Mutating a nanobody against a lactose-specific PTS IIa component

The target was the lactose-specific IIa component of the PTS system from Erysipelotrichales.

Target sequence: MEELEISLMQIISYSGEARSLCFEALQSYRDGDKEAGRKQYKDAEENLYTAKRAHSRILKQSANGEFDQISLLMVHAEDQMMASEIIYQMTRELFHCMSETKG

Starting nanobody, numbered sequentially along the chain: QVQLQESGGGLVQPGGSLRLSCIASGRTDSIDLTGWFRQVPGKERTFVSGIFSSNGRTYYVNSVKGRFTISRDRAKNTVYLQMNSLKPEDTAVYYCAAVDASEDRSYWGQGTQVTVSS

A model of the two together, with the target as the first chain:
Amino acid sequence: MEELEISLMQIISYSGEARSLCFEALQSYRDGDKEAGRKQYKDAEENLYTAKRAHSRILKQSANGEFDQISLLMVHAEDQMMASEIIYQMTRELFHCMSETKG
Amino acid sequence: QVQLQESGGGLVQPGGSLRLSCIASGRTDSIDLTGWFRQVPGKERTFVSGIFSSNGRTYYVNSVKGRFTISRDRAKNTVYLQMNSLKPEDTAVYYCAAVDASEDRSYWGQGTQVTVSS
Repeated sequence: MEELEISLMQIISYSGEARSLCFEALQSYRDGDKEAGRKQYKDAEENLYTAKRAHSRILKQSANGEFDQISLLMVHAEDQMMASEIIYQMTRELFHCMSETKG
Repeated sequence: QVQLQESGGGLVQPGGSLRLSCIASGRTDSIDLTGWFRQVPGKERTFVSGIFSSNGRTYYVNSVKGRFTISRDRAKNTVYLQMNSLKPEDTAVYYCAAVDASEDRSYWGQGTQVTVSS
């Protein structure tokens, strides 16, 4: 049985991992290692997906009225996932910019 | 199945240090995220820190950043929480938890008491 505490850890940690991988992917691209960059970006996508799955479980619990109050940890988890989603999408745009500049 | 056992809790003065250990046994090869939680009596259990098995990347809540360090010893299947500059508000039962995201499973240890008092 999945507990709220585990879901929050998953959102925060997997979102953070996706974000870190996006920055590493950009660095790999800048260093000329596009193959590593693409792999890191794909890994970021998978981590973000895992975070979104955990988030969906929390959304279901909320819809069922299972929370007394919204905690600061819940707010932090939401902020971390949104930040990582935005960075993930911007990383794709930056790849396009770097490819156009190079060639 | 995976079993987790915490150790290293105890009584310590403010400003002191403790190192908690979380030893994993059983089929641990699919665990991808291990973390520490803490619970003050009468409160919900809350996340403290996490570490990924694959690359060792770590995550912390703000209240412990700079004071706590999570780490691992892969050979011993052990995750540590080094707690420095301890404060009375760090007093809690500390739990280790592990996640197998591929099987959608999680596991908990039994907890270890940390008491910080003057």

All structures and effects on binding described here were computed, and none was measured.

The first variant changed serine 30 to glycine in CDR1, where the serine had no lasting contact with the target. Under this mutation, predicted affinity hardly moved. Gly30 made no steady contact either, so the side chain probably mattered little, and the starting design remained the baseline.

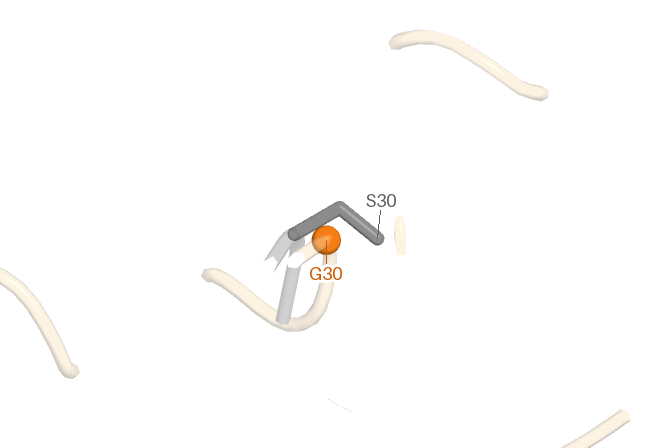
Serine 30 to glycine, with the old side chain gray and the new one orange; target residues, blue in close-ups, are too distant to appear. The close-ups each come from a single predicted structure, whose polar contacts are dashed; the description keeps to bonds found in a majority of the models.

Next came arginine 57 to serine in CDR2 and serine 106 to valine in CDR3. The binder's Arg57 had lain against target Glu17 and Ser20 and formed salt bridges with Glu17 and Glu24, while Ser106 rested on target Ile6. The pair yielded a much looser predicted binder and was dropped. No reliable bound structure emerged. Removing a positive charge from between two glutamates was a plausible cause, but the valine could also have contributed.

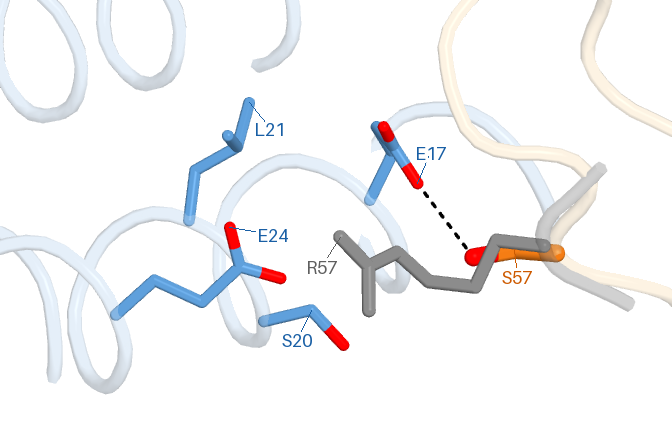
Arginine 57 to serine, with target Glu17, Ser20, Leu21 and Glu24.

Another variant combined arginine 57 to threonine, at that same acidic patch, with alanine 101 to leucine in CDR3. Ala101 had only grazed target Tyr14, Thr50 and Arg53. Against the baseline, this was predicted to be a far poorer binder. Its placement was uncertain. Threonine could not replace the salt bridges, a likely cost, although the leucine's share remained unknown.

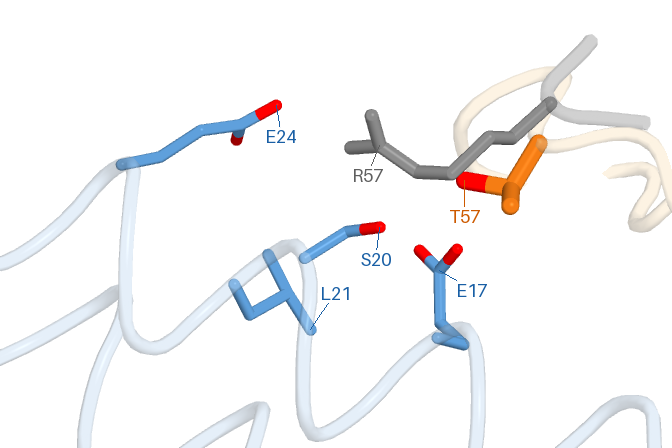
Arginine 57 to threonine, overlaid on the baseline's pose, with target Glu17, Ser20, Leu21 and Glu24.

Serine 106 to isoleucine was then tried alone, changing the contact with target Ile6. The computed effect on binding was a large reduction, with no trustworthy pose. A hydrophobic side chain can suit a neighboring isoleucine, but this position seemed to lack room for a bulky, branched one.

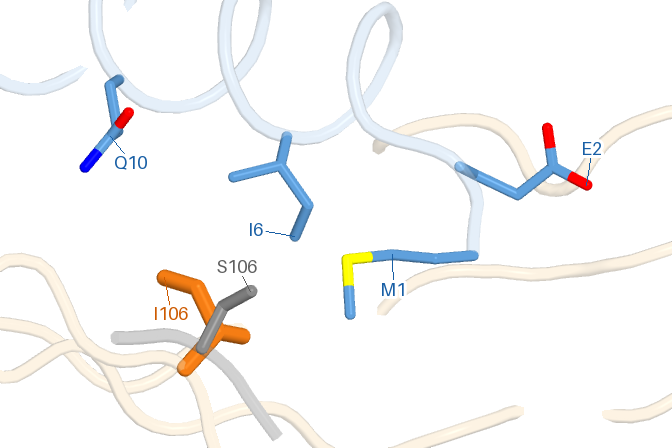
Serine 106 to isoleucine, with target Met1, Glu2, Ile6 and Gln10.

Alanine 101 to lysine replaced the methyl group that brushed target Tyr14, Thr50 and Arg53. Predicted affinity moved upward, and this variant became the baseline. Lys101 found no steady partner on the target, so the contacts did not explain the gain.

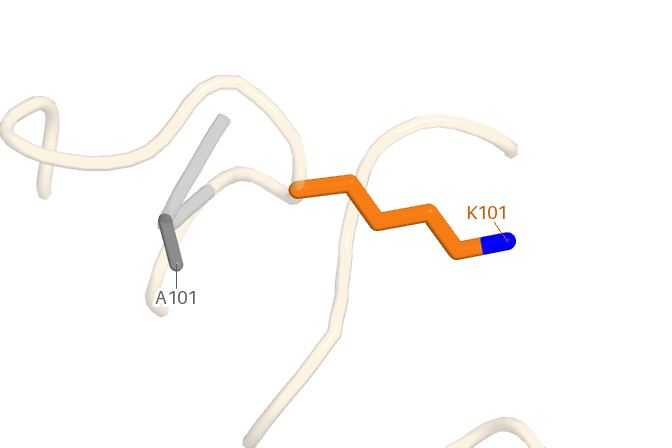
Alanine 101 to lysine, with the earlier binder overlaid on the new pose and no target residue near enough to draw.

Serine 102 to lysine altered the adjacent CDR3 residue, which had no stable target contact. It yielded a binder predicted to be about equivalent to the baseline and was not kept. Lys102 did not engage the target either and probably faced solvent.

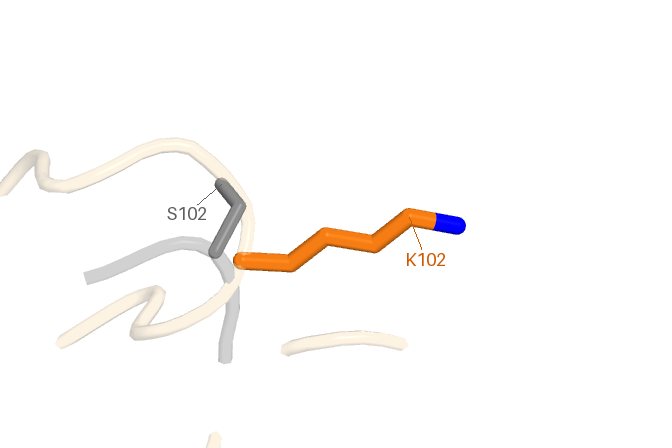
Serine 102 to lysine, with no target residue in range.

Phenylalanine 52 to serine in CDR2 was paired with serine 106 to methionine. The Phe52 ring had covered target Ser13, Tyr14 and Glu17, and Ser106 had touched target Ile6. These mutations were predicted to leave a far poorer binder, whose position on the target was unresolved. Lost aromatic packing, crowding at position 106, or both could have been responsible.

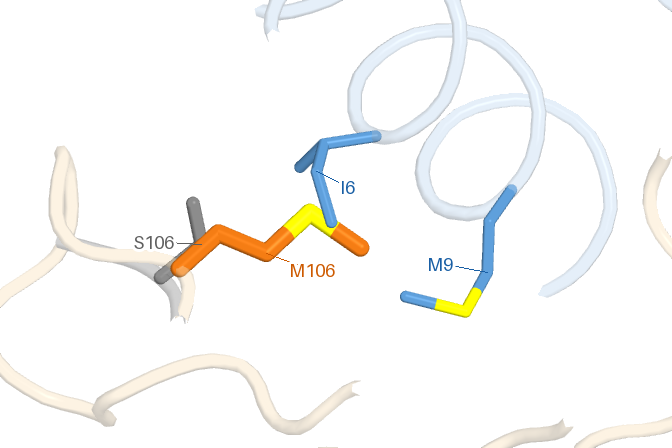
Serine 106 to methionine, overlaid on the baseline's pose, with target Ile6 and Met9.

The next variant carried leucine 33 to aspartate in CDR1 and phenylalanine 52 to valine. Leu33 had sat against target Met9, Gln10, Ser13 and Tyr14, sharing the last two with Phe52. The modelled effect was a steep reduction in binding, and no dependable contacts could be read. Putting a charge in a packed site while shrinking its aromatic neighbor likely spoiled the fit against the helix.

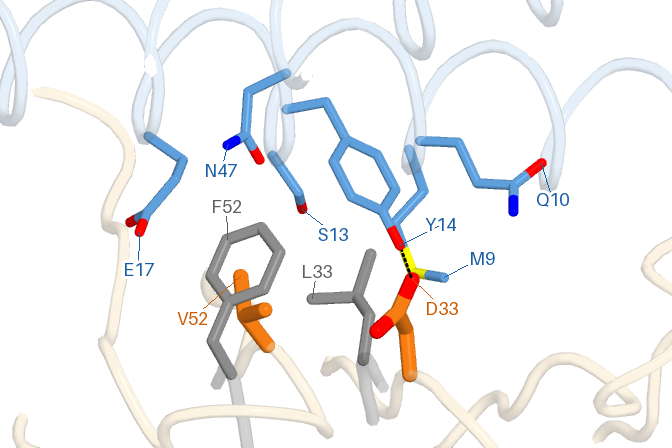
Leucine 33 to aspartate and phenylalanine 52 to valine, with target Met9, Gln10, Ser13, Tyr14, Glu17 and Asn47.

Aspartate 29 to serine in CDR1 came with glutamate 103 to lysine in CDR3. Asp29 had made no steady contact, and Glu103 had just reached target Arg53. Predicted affinity rose, and both mutations joined Lys101 in the baseline. Ser29 stayed out of contact, but Lys103 lay along target Tyr14 and Thr50 and made a backbone hydrogen bond with target Gln10. The binder's Tyr59 also gained a hydrogen bond to target Ser20. Lysine's long hydrocarbon stem may have supplied useful packing, though neither mutation was tested alone.

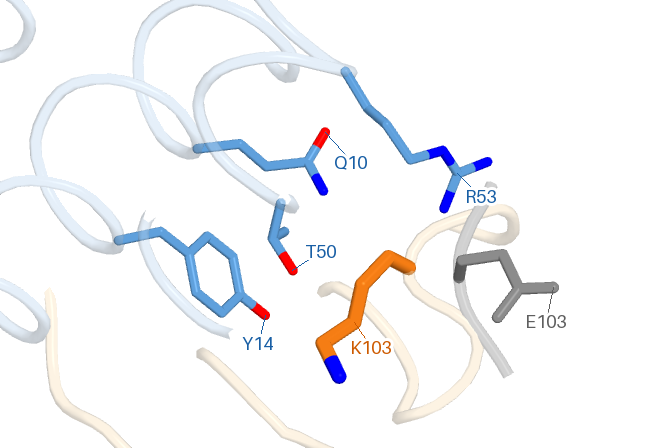
Glutamate 103 to lysine, with target Gln10, Tyr14, Thr50 and Arg53.

Serine 102 to lysine was tried on this new baseline, where Ser102 lightly touched target Arg53. It yielded a much looser predicted binder. Lys102 held no steady contact, Lys103 lost its interactions with target Gln10 and Tyr14, and Tyr59 lost its bond to target Ser20. Three consecutive lysines near a target arginine may have displaced the loop through repulsion, which would explain why the mutation had been tolerated beside Glu103.

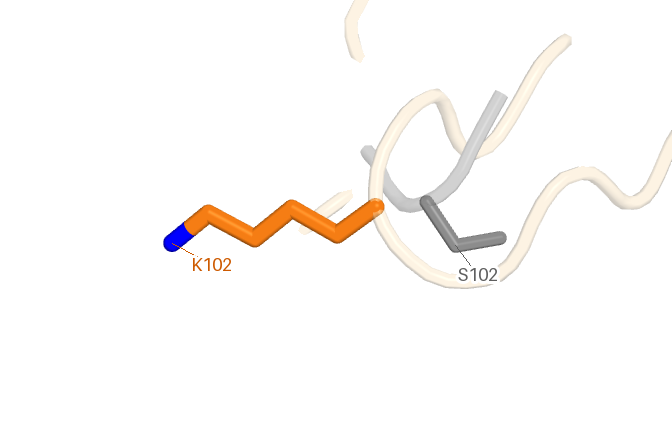
Serine 102 to lysine, with no target residue close enough to show.

Asparagine 55 to serine in CDR2 was combined with arginine 105 to glutamate in CDR3. Asn55 had hydrogen bonded to target Glu17, while Arg105 had no regular target partner. The variant was predicted to be a poorer binder than the baseline. Ser55 kept the Glu17 bond, but the bond from Tyr59 to target Ser20 disappeared. The charge reversal might have acted indirectly, although the two effects could not be separated.

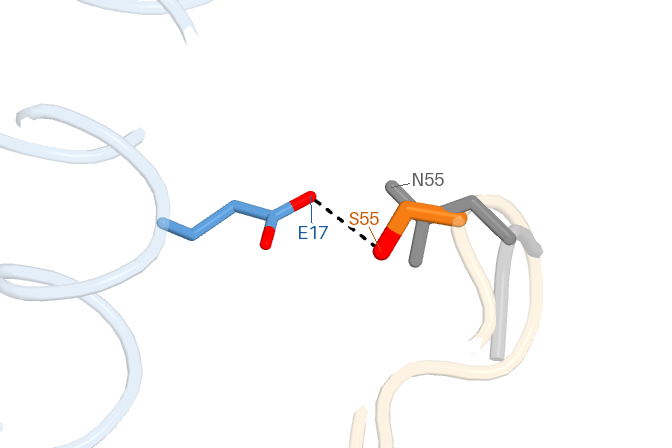
Asparagine 55 to serine, with target Glu17.

Asparagine 55 to isoleucine and lysine 103 to glutamine followed. Asn55 had bonded to target Glu17, and Lys103 had engaged target Gln10, Tyr14 and Thr50. The predicted effect was a large reduction in binding. Ile55 only skimmed Glu17, Gln103 kept the packing but not the backbone bond to Gln10, and Tyr59 let go of target Ser20. Losing these hydrogen bonds was the likely cost, since isoleucine's side chain had no donor to offer a carboxylate and the glutamine replaced lysine only in part.

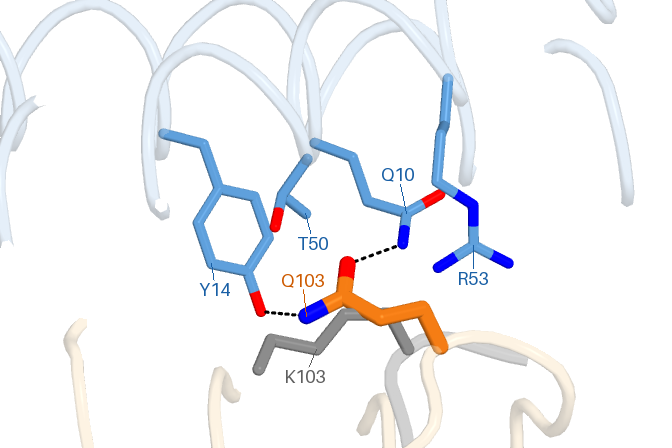
Lysine 103 to glutamine, with target Gln10, Tyr14, Thr50 and Arg53.

Asparagine 55 to serine, beside target Glu17, was then paired with threonine 58 to alanine, at a CDR2 position without steady target contact. Computed affinity moved upward, and both mutations entered the baseline. Ser55 preserved the Glu17 hydrogen bond and Ala58 stayed off the target, so the contacts offered no clear explanation. Since Ser55 had also appeared in a poorer variant, the accompanying mutation seemed to matter.

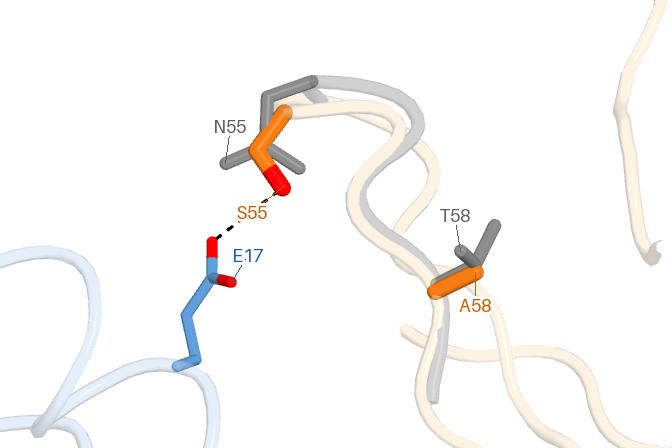
Asparagine 55 to serine and threonine 58 to alanine, with target Glu17.

Leucine 33 to phenylalanine came with alanine 97 to threonine in CDR3. Leu33 had packed against target Met9, Ser13 and Tyr14, and Ala97 had grazed target Ile6 and Met9. Together they yielded a far looser modelled binder. Phe33 kept the same partners and Thr97 had no steady ones, but the nanobody shifted. Its Asp32 and Val99 gained packing against target Tyr14, while framework Arg45 lost its salt bridges to target Glu2 and Glu5, and framework Glu44 approached the like-charged Glu5. The added bulk probably tipped the binder out of position.

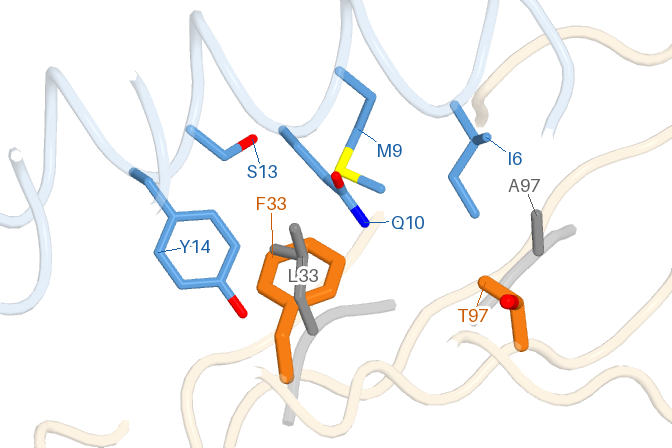
Leucine 33 to phenylalanine and alanine 97 to threonine, with target Ile6, Met9, Gln10, Ser13 and Tyr14.

Leucine 33 to methionine, at that same site, accompanied tyrosine 59 to histidine in CDR2. Tyr59 had lain over target Ser13, Gly16 and Glu17, hydrogen bonding to the backbone of Gly16 and Glu17 and to the Glu17 and Ser20 side chains. The result was predicted to be a far poorer binder. Both new residues retained their packing partners, but His59 kept only the hydrogen bond to the Glu17 side chain. Histidine was probably too short to stand in for the tyrosine hydroxyl, though methionine may have added to the loss.

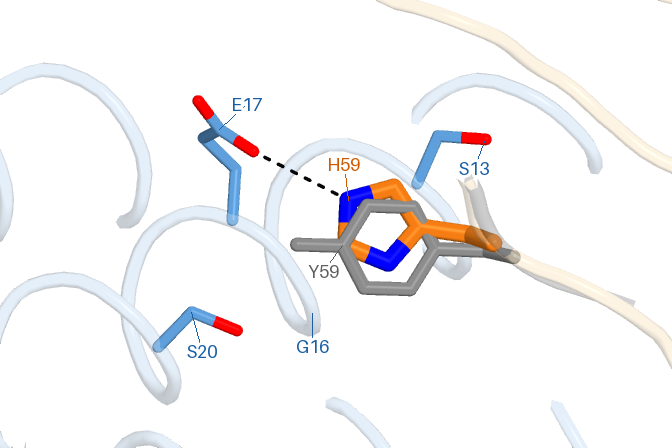
Tyrosine 59 to histidine, with target Ser13, Gly16, Glu17 and Ser20.

Leucine 33 to phenylalanine and phenylalanine 52 to valine changed the pair covering target Met9, Ser13, Tyr14 and Glu17. The computed effect on binding was a large reduction, with no credible bound arrangement. A larger side chain at one position apparently could not make up for a smaller one at the other.

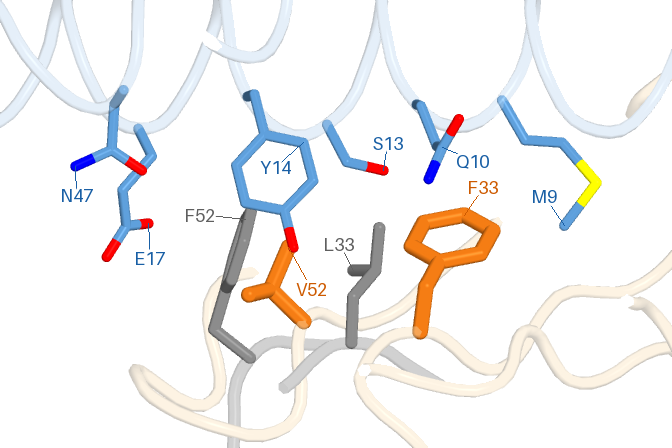
Leucine 33 to phenylalanine and phenylalanine 52 to valine, with target Met9, Gln10, Ser13, Tyr14, Glu17 and Asn47.

The best design carried Ser29, Ser55, Ala58, Lys101 and Lys103, and was predicted to bind far better than the starting nanobody.

Final sequence: QVQLQESGGGLVQPGGSLRLSCIASGRTSSIDLTGWFRQVPGKERTFVSGIFSSSGRAYYVNSVKGRFTISRDRAKNTVYLQMNSLKPEDTAVYYCAAVDKSKDRSYWGQGTQVTVSS

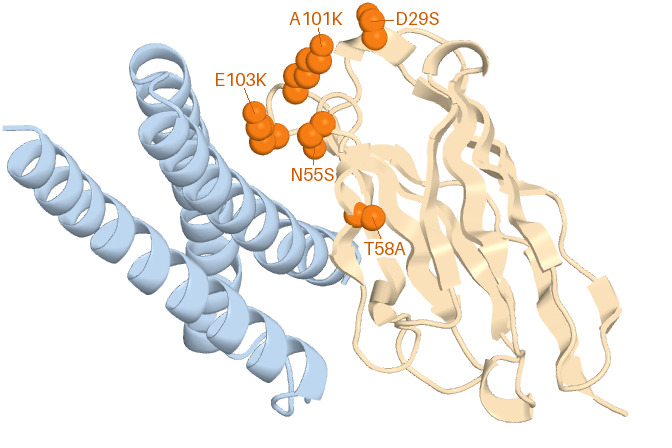
The final complex, with the target pale blue, the binder pale orange and the side chains that differ from the start as orange spheres.

Overall, the predictions favored a close fit along the target helix from Glu2 to Glu24. Around target Met9, Ser13 and Tyr14, that meant leucine at binder position 33 and an aromatic ring at 52. Around target Glu17, Ser20 and Glu24, it meant a long positive side chain at 57, tyrosine at 59 and a small hydrogen bond donor at 55. In CDR3, they favored a small residue at 106 beside target Ile6 and lysine at 103 against target Tyr14 and Thr50. The binder's Phe37, Arg45, Phe47 and Trp108 held the early turns of the helix, and its Asp32, Val99 and Asp104 met target Tyr14, Gln10 and Arg53 respectively, though none of these was varied.

The clearest things to avoid, each shown by a single mutation, were a bulky isoleucine at 106 and a lysine at 102 between Lys101 and Lys103. On the less direct evidence of paired mutations, the predictions also disfavored replacing the binder's Leu33, shrinking Phe52, removing the charge of Arg57, or giving up hydrogen bonds at positions 55 and 59.